# Side-chain swaps in a nanobody against a Planococcaceae phosphoesterase

The target is the putative phosphoesterase SAMN04488126_10660 from Planococcaceae, or possibly one domain of it. The binder is a nanobody (VHH).

Target sequence: MKYGIVAFPSKELQDRANTYRKRYDAHYALIPPHMTILGPFTLEGKDMKEAADELLRVAAKQKPFELKVMKASTFAPITNAIYLKIDPNDEILALREALSLDFIKSTENHQYVPHITIAQKMSDGEHDDIIGQVKMDNFQHSEMIDRVHLLYQLEDGSWTVYETFTLSGDE

Starting nanobody: QLQLVESGGGLVQAGGSLRLSCTASGSTLTMGWFRQGPGKEREFVAVIRGSDGSTYYVDSVKGRFTISRDNAKNTLYLQMNSLKSEDTAVYYCAALSLTGGTLYNYWGKGTRVTVSS

Folding the sequences together gives this model.
């Protein structure tokens, strides 16, 4: 069973992301607009309650973070996915590191790109048709995130929240 | 740990041809070629996507360069024909993957191509 740890932005930002996702994101019906912090992963012998208890302890020591949209961008030509780039500030990076729990230690030759996907699995033609419009839209946005969610994937491919965790570190 | 090793660069006359090779493990990754000319930023040249094998080229090389992959040998190729002086650059092999917000980037050290007129 696949799991993920995500943040959900405000309804305002979700609605703006959904103006594109409804038509151009194949995963529109499977998961709301979100920023992945860690995953997908398997629990490797832990049950879900045990994993949630560990995540509760980690989250209690982590600060709320600013979710700041920098710009719309694309992962093309690697993959035809268009996204809202989120500022990878110190709090987001510290949270991701703490949530890795020493199980995933591949820091060389990779980069974490916090983002909210708004289009994916497009042909080259579709990508080229909409990228100009997406870049002209103003996605300027900032909000504070004080909670993260442990999700699991159902057999139909949809994602469901198992538990929500408050970021309650000393600030 | 994925390692990428390019070969096949050298000095060639304008109008000539070269074939670059890059050995890599992990044949399911998207792989591609980038280049950095004198005084320029690194730029995209060509990609072959791991998901479906589709290819994409920057306009300046379309019709002259061909990217291909031999999965049995874990080798990526760039056949470069009708070379021009503006193709002079260090060419880098890359293997790229995006999973859950993590962009896995593996780069070779590059191979130099010089096109003389």
């Amino acid at each position: 069973m696949k799991y993920g740890i995500v943040a959900f932005p405000s309804k305002e930002l979700q609605d703006r992301a959904n103006t594109y996702r409804k038509r151009y994101d194949a995963h529109y019906a499977l998961i709301p607009p979100h920023m992945t912090i860690l995953g997908p992963f398997t629990l490797e012998g832990k049950d879900m309650k045990e994993a949630a208890d560990e995540l509760l302890r980690v989250a209690a020591k982590q600060k709320p973070f600013e979710l700041k949209v920098m710009k719309a961008s694309t992962f093309a030509p690697i993959t035809n996915a268009i996204y809202l780039k989120i500022d990878p500030n110190d709090e987001i990076l510290a949270l991701r590191e703490a949530l890795s729990l020493d199980f995933i230690k591949s820091t060389e030759n990779h980069q974490y790109v916090p983002h909210i996907t708004i289009a994916q699995k497009m042909s080259d033609g579709e990508h080229d048709d909409i990228i100009g419009q997406v870049k002209m839209d103003n996605f300027q946005h900032s909000e504070m995130i004080d909670r993260v969610h442990l999700l699991y994937q159902l057999e139909d491919g949809s994602w469901t929240v198992y538990e929500t965790f408050t970021l309650s570190g000393d600030e | 740990q994925l390692q990428l090793v390019e070969s096949g660069g050298g000095l060639v006359q304008a109008g000539g041809s070269l074939r670059l090779s890059c050995t890599a493990s992990g044949s399911t990754l998207t792989m591609g070629w980038f280049r950095q000319g004198p005084g320029k930023e690194r730029e995209f040249v060509a990609v072959i996507r791991g998901s479906d094998g589709s290819t994409y080229y920057v306009d300046s090389v379309k019709g002259r360069f061909t990217i291909s992959r031999d999965n049995a040998k874990n080798t990526l190729y760039l056949q470069m024909n009708s070379l021009k002086s503006e193709d002079t650059a260090v060419y880098y092999c890359a293997a790229l993957s995006l999973t859950g917000g993590t962009l896995y980037n593996y780069w070779g050290k590059g191979t130099r191509v010089t096109v003389s007129s």

Residues are numbered sequentially along each chain, without an antibody numbering scheme. The site on the target includes a largely nonpolar loop patch (F75, P77, I78), a stretch of loop and strand from E108 to H115, and the helix residues R96 and D124.

All structures here are generated by a model, and the binding effects are predicted from those interfaces rather than measured. Each trial is compared with the baseline, meaning the best design so far.

## 1. S to D at position 51

Binder S51 has no steady contact with the target. The predicted call on swapping it for D: binding is greatly reduced.

The variant has no reliable pose, and with no contact to lose at this position, the cause is unclear. The starting design remains the baseline.

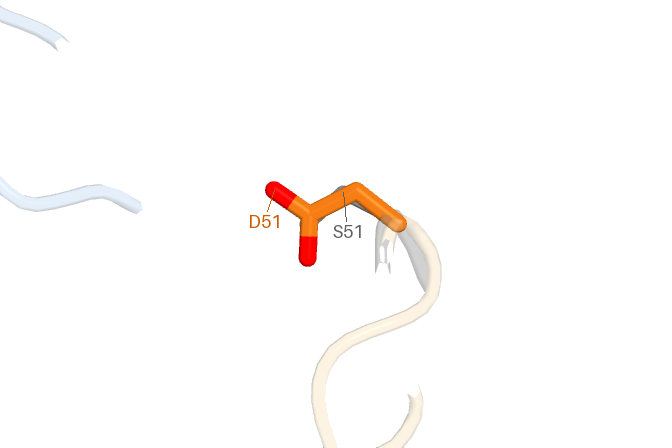
S to D at binder position 51, overlaid on the baseline pose, with the old side chain gray and the new one orange; target residues, blue in close-ups, are too distant to appear. Each close-up shows one of several predicted models, with close polar atoms joined by dashes; only those that persist from model to model count as bonds in the text.

## 2. S to R at position 97, L to V at position 98

Binder S97 makes no lasting contact, while L98 rests against target F75. Swapped into the baseline, R and V together boost predicted binding.

V98 keeps the F75 contact, R97 grazes target I78 and E108, and binder Y106 stops packing against target N109. A positive charge near E108 may help, but neither swap is tested alone. Both are carried forward.

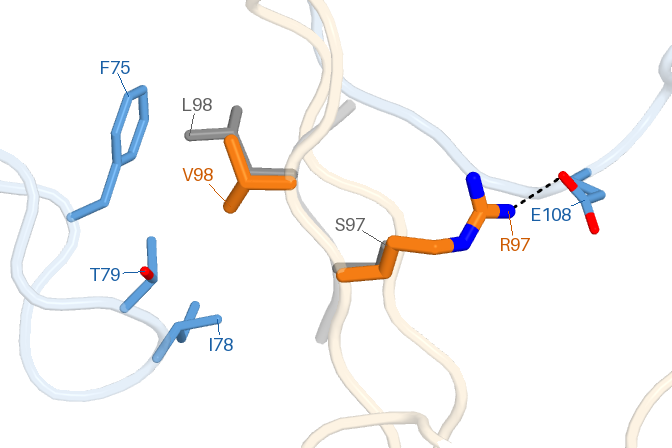
S to R at binder position 97 and L to V at 98, with target F75, I78, T79 and E108.

## 3. Y to A at position 106

Binder Y106 now only brushes target E108. The computed binding outlook for A: likely positive.

A106 has no steady target contact, so no new interaction explains the gain. Perhaps a bulky ring that contributes little is easier to omit than to accommodate. A106 joins the baseline.

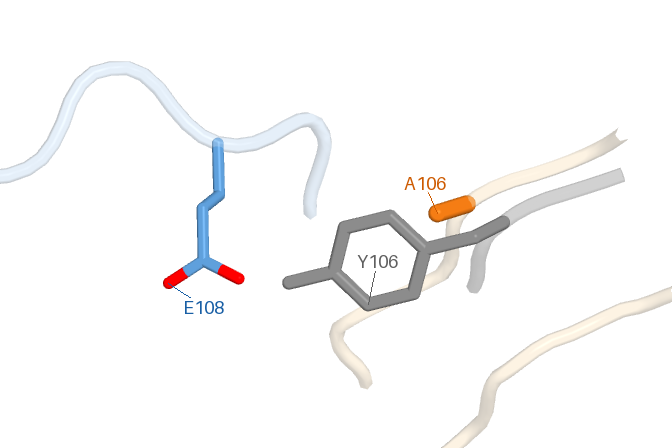
Y to A at binder position 106, with target E108.

## 4. Y to F at position 56, L to P at position 96

Binder Y56 lies against target P77 and D124, and binder L96 against target I78. For this pair of swaps, the prediction is much weaker binding.

The model cannot place the variant with confidence. F lacks the hydroxyl of Y, while P restricts the backbone and shortens the side chain's reach toward I78. Either could be responsible, and neither is kept.

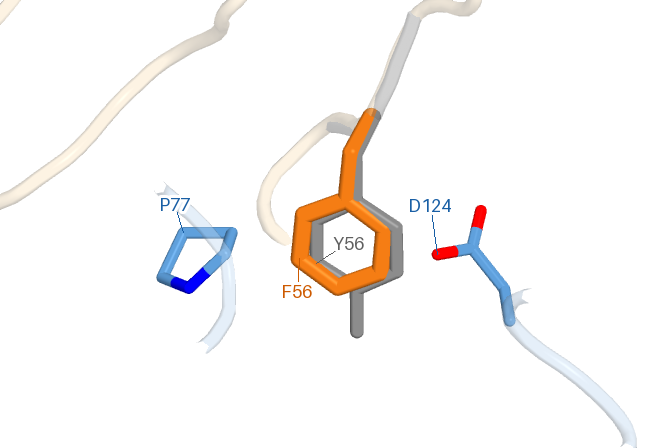
Y to F at binder position 56, overlaid on the baseline pose, with target P77 and D124.

## 5. G to L at position 100, Y to F at position 104

Binder G100 lightly touches target T36, G39, P40, Y112 and H115, while binder Y104 sits against target E108 and H110. Placed in the baseline, the two swaps severely impair modelled binding.

No dependable pose emerges. Leucine may crowd a space that suits glycine, but the loss of the Y104 hydroxyl could also account for the result. The baseline stands.

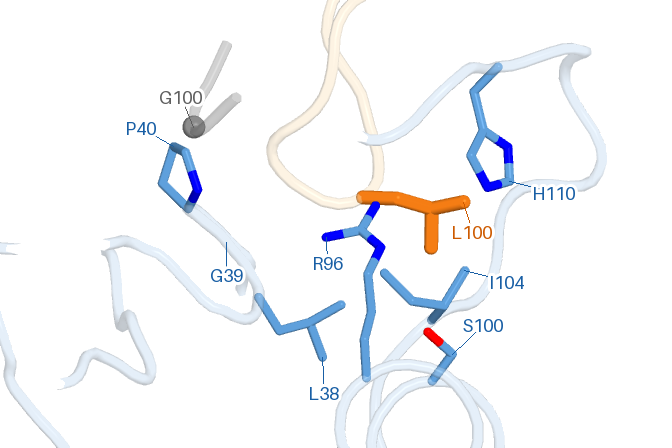
G to L at binder position 100, overlaid on the baseline pose, with target residues including G39, P40, R96 and H110.

## 6. S to D at position 51

Binder S51 still has no steady partner in a baseline that now carries R97, V98 and A106. The predicted outlook for D in this setting: likely neutral.

D51 forms a salt bridge with target K121, and binder V47 gains contact with target P77. The cost of pulling charges out of water may offset the bridge. The contrast with trial 1 suggests that a swap's effect depends on the rest of the design. S51 stays.

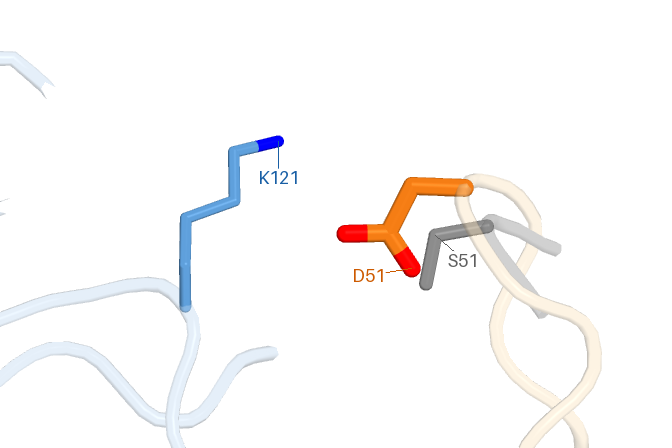
S to D at binder position 51, with target K121.

## 7. L to Y at position 29

Binder L29 makes no consistent contact with the target. The predicted call for Y: it enhances binding.

Y29 makes no steady contact either, although binder V47 now meets target P77. That packing also appears in trial 6 without a net gain, so the contacts do not settle the reason. An indirect effect on loop shape is possible. Y29 is carried forward.

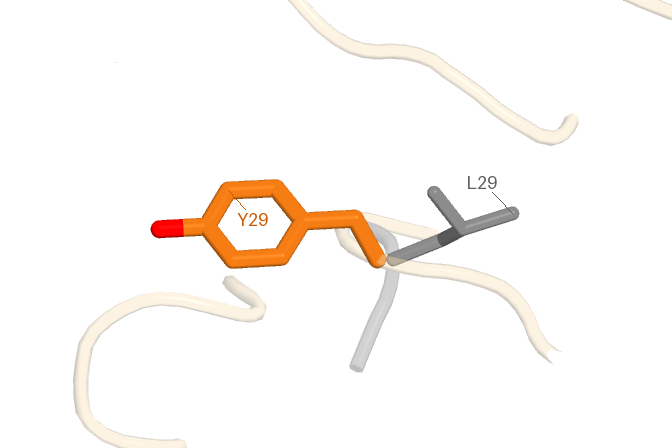
L to Y at binder position 29, with no target residue near enough to draw.

## 8. R to W at position 49, Y to W at position 104

Binder R49 hydrogen-bonds to the backbone of target P77 and forms a salt bridge with target D124. Binder Y104 rests on target E108 and H110. Swapped into the baseline, the two tryptophans sharply impair predicted binding.

The pose becomes uncertain. W49 cannot form the salt bridge, and either large ring may fit poorly, but their effects cannot be separated. Both swaps are dropped.

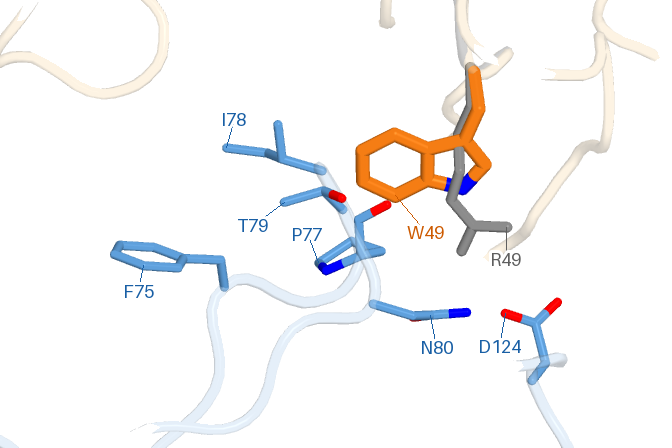
R to W at binder position 49, overlaid on the baseline pose, with target residues including P77, I78 and D124.

## 9. Y to S at position 104

Here binder Y104, which lies against target E108 and H110, changes alone. The modelled binding outlook for S: likely strongly negative.

S104 only skims target E108, N109 and H110, and new packing between binder T99 and target P40 does not compensate. Serine is probably too short to cover the surface that tyrosine reaches. Y104 stays.

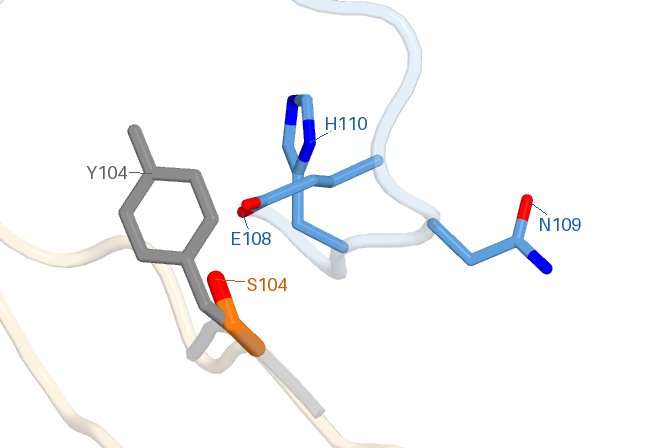
Y to S at binder position 104, with target E108, N109 and H110.

## 10. L to I at position 96

Binder L96 makes a hydrophobic contact with target I78. The computed call on its isomer: a large reduction in binding.

I96 still meets I78, but the pose shifts. Binder V47 loses target P77, and binder N105 loses its backbone hydrogen bond to target N109. Isoleucine branches closer to the backbone, which may force this rearrangement. The baseline keeps L96.

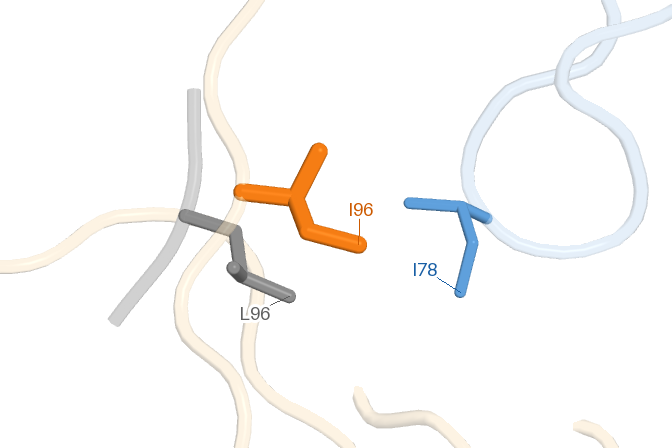
L to I at binder position 96, with target I78.

## 11. R to S at position 49, G to H at position 100

Binder R49 engages target D124 and the P77 backbone, while binder G100 grazes target T36, G39, P40, Y112 and H115. Introduced together, the swaps greatly weaken predicted binding.

The model finds no convincing pose. Serine lacks arginine's reach and charge, and histidine may be too bulky for position 100. Either could explain the drop, and the baseline is unchanged.

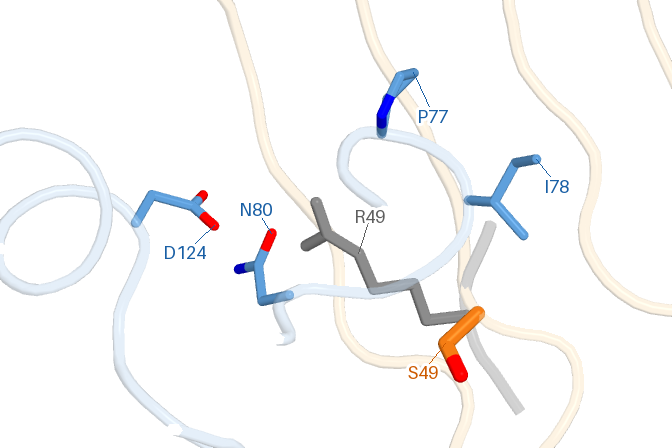
R to S at binder position 49, with target P77, I78, N80 and D124.

## 12. V to I at position 98, N to K at position 105

Binder V98 contacts target F75 and T79, and binder N105 shares a backbone hydrogen bond with target N109. The expected binding outlook for the pair: likely neutral.

I98 retains F75, and K105 retains the backbone bond, which needs no particular side-chain group. Binder T30 gains packing against target I78 and a hydrogen bond to its backbone, while binder R97 loses the salt bridge it makes with target E108 in the current baseline. Gains and losses may cancel. Neither swap is adopted.

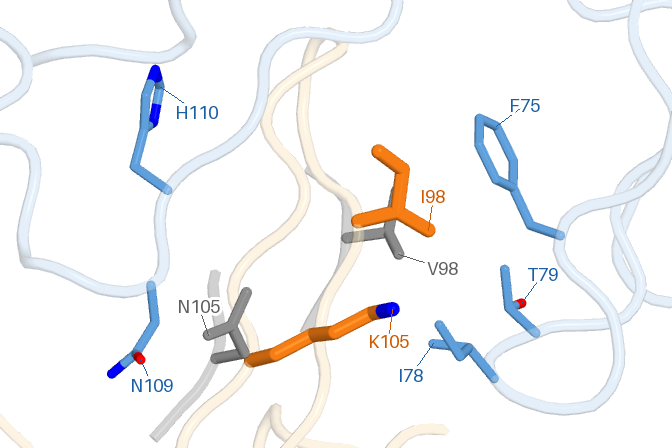
V to I at binder position 98 and N to K at 105, with target F75, I78, T79, N109 and H110.

## 13. Y to F at position 104

This swap removes the hydroxyl from binder Y104, the neighbor of target E108 and H110. The predicted call: binding falls steeply.

F104 packs against H110 but no longer against E108. Together with trial 9, this suggests that both ring and hydroxyl matter. It also means that trial 5 cannot be blamed on L100 with any certainty. Y104 is retained.

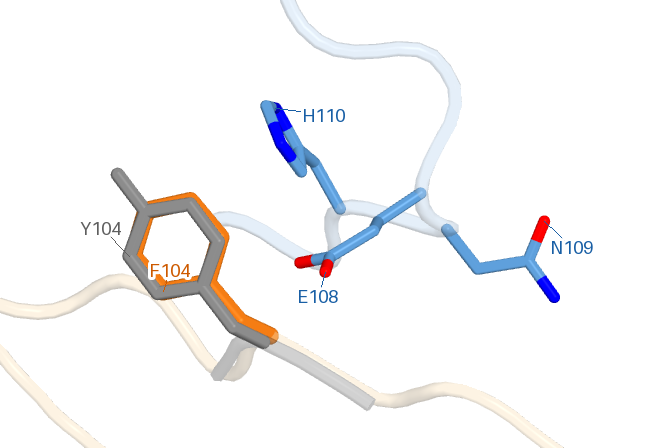
Y to F at binder position 104, with target E108, N109 and H110.

## 14. L to K at position 96

Binder L96 sits against target I78. Swapped into the baseline, K heavily impairs computed binding.

No reliable pose remains. A charge is probably costly beside nonpolar I78, and since isoleucine also fares poorly, the position appears to need leucine's shape as well as its hydrophobicity. L96 stays.

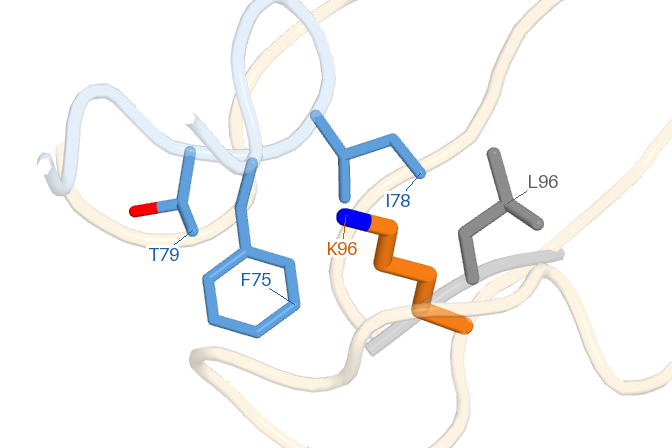
L to K at binder position 96, overlaid on the baseline pose, with target F75, I78 and T79.

## 15. V to Y at position 47

Binder V47 packs against target P77. The predicted binding outlook for Y: likely very negative.

The variant's placement is uncertain. Binder F44, R49 and Y56 also contact P77, so there may be no room for another ring. V47 is kept.

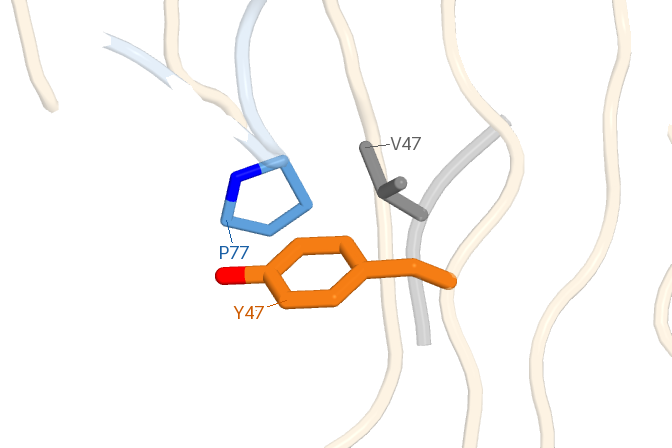
V to Y at binder position 47, overlaid on the baseline pose, with target P77.

## The best design of the series

The top-ranked variant carries L to Y at position 29, S to R at 97, L to V at 98 and Y to A at 106. Its predicted binding is far better than that of the start, and its interface is modelled with confidence.

Final nanobody: QLQLVESGGGLVQAGGSLRLSCTASGSTYTMGWFRQGPGKEREFVAVIRGSDGSTYYVDSVKGRFTISRDNAKNTLYLQMNSLKSEDTAVYYCAALRVTGGTLYNAWGKGTRVTVSS

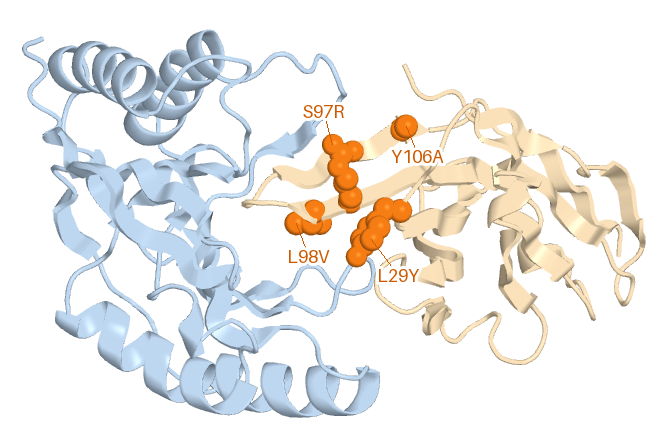
The whole final complex, with the target pale blue, the binder pale orange and the side chains that differ from the start as orange spheres.

## What this target wants from a binder

At the target's nonpolar loop, the predictions favor closely fitted packing: binder F44, V47 and Y56 around P77, L96 and L103 against I78, and an aliphatic residue such as V98 against F75.

Along the neighboring stretch, the favored design pairs the backbones of binder G101, L103 and N105 with those of target V113, Q111 and N109. Binder T102 hydrogen-bonds to target R96, and tyrosine is preferred at binder position 104 to cover target E108 and H110. Binder R49 and R97 supply positive partners for target D124 and E108, although neither position is swapped alone. Outside the steady contacts, the predictions favor binder Y29 and A106.

On the binder, they argue against I or K at position 96, S or F at 104, and Y at 47. Replacing R49 or G100 also looks risky, though that evidence comes only from paired swaps.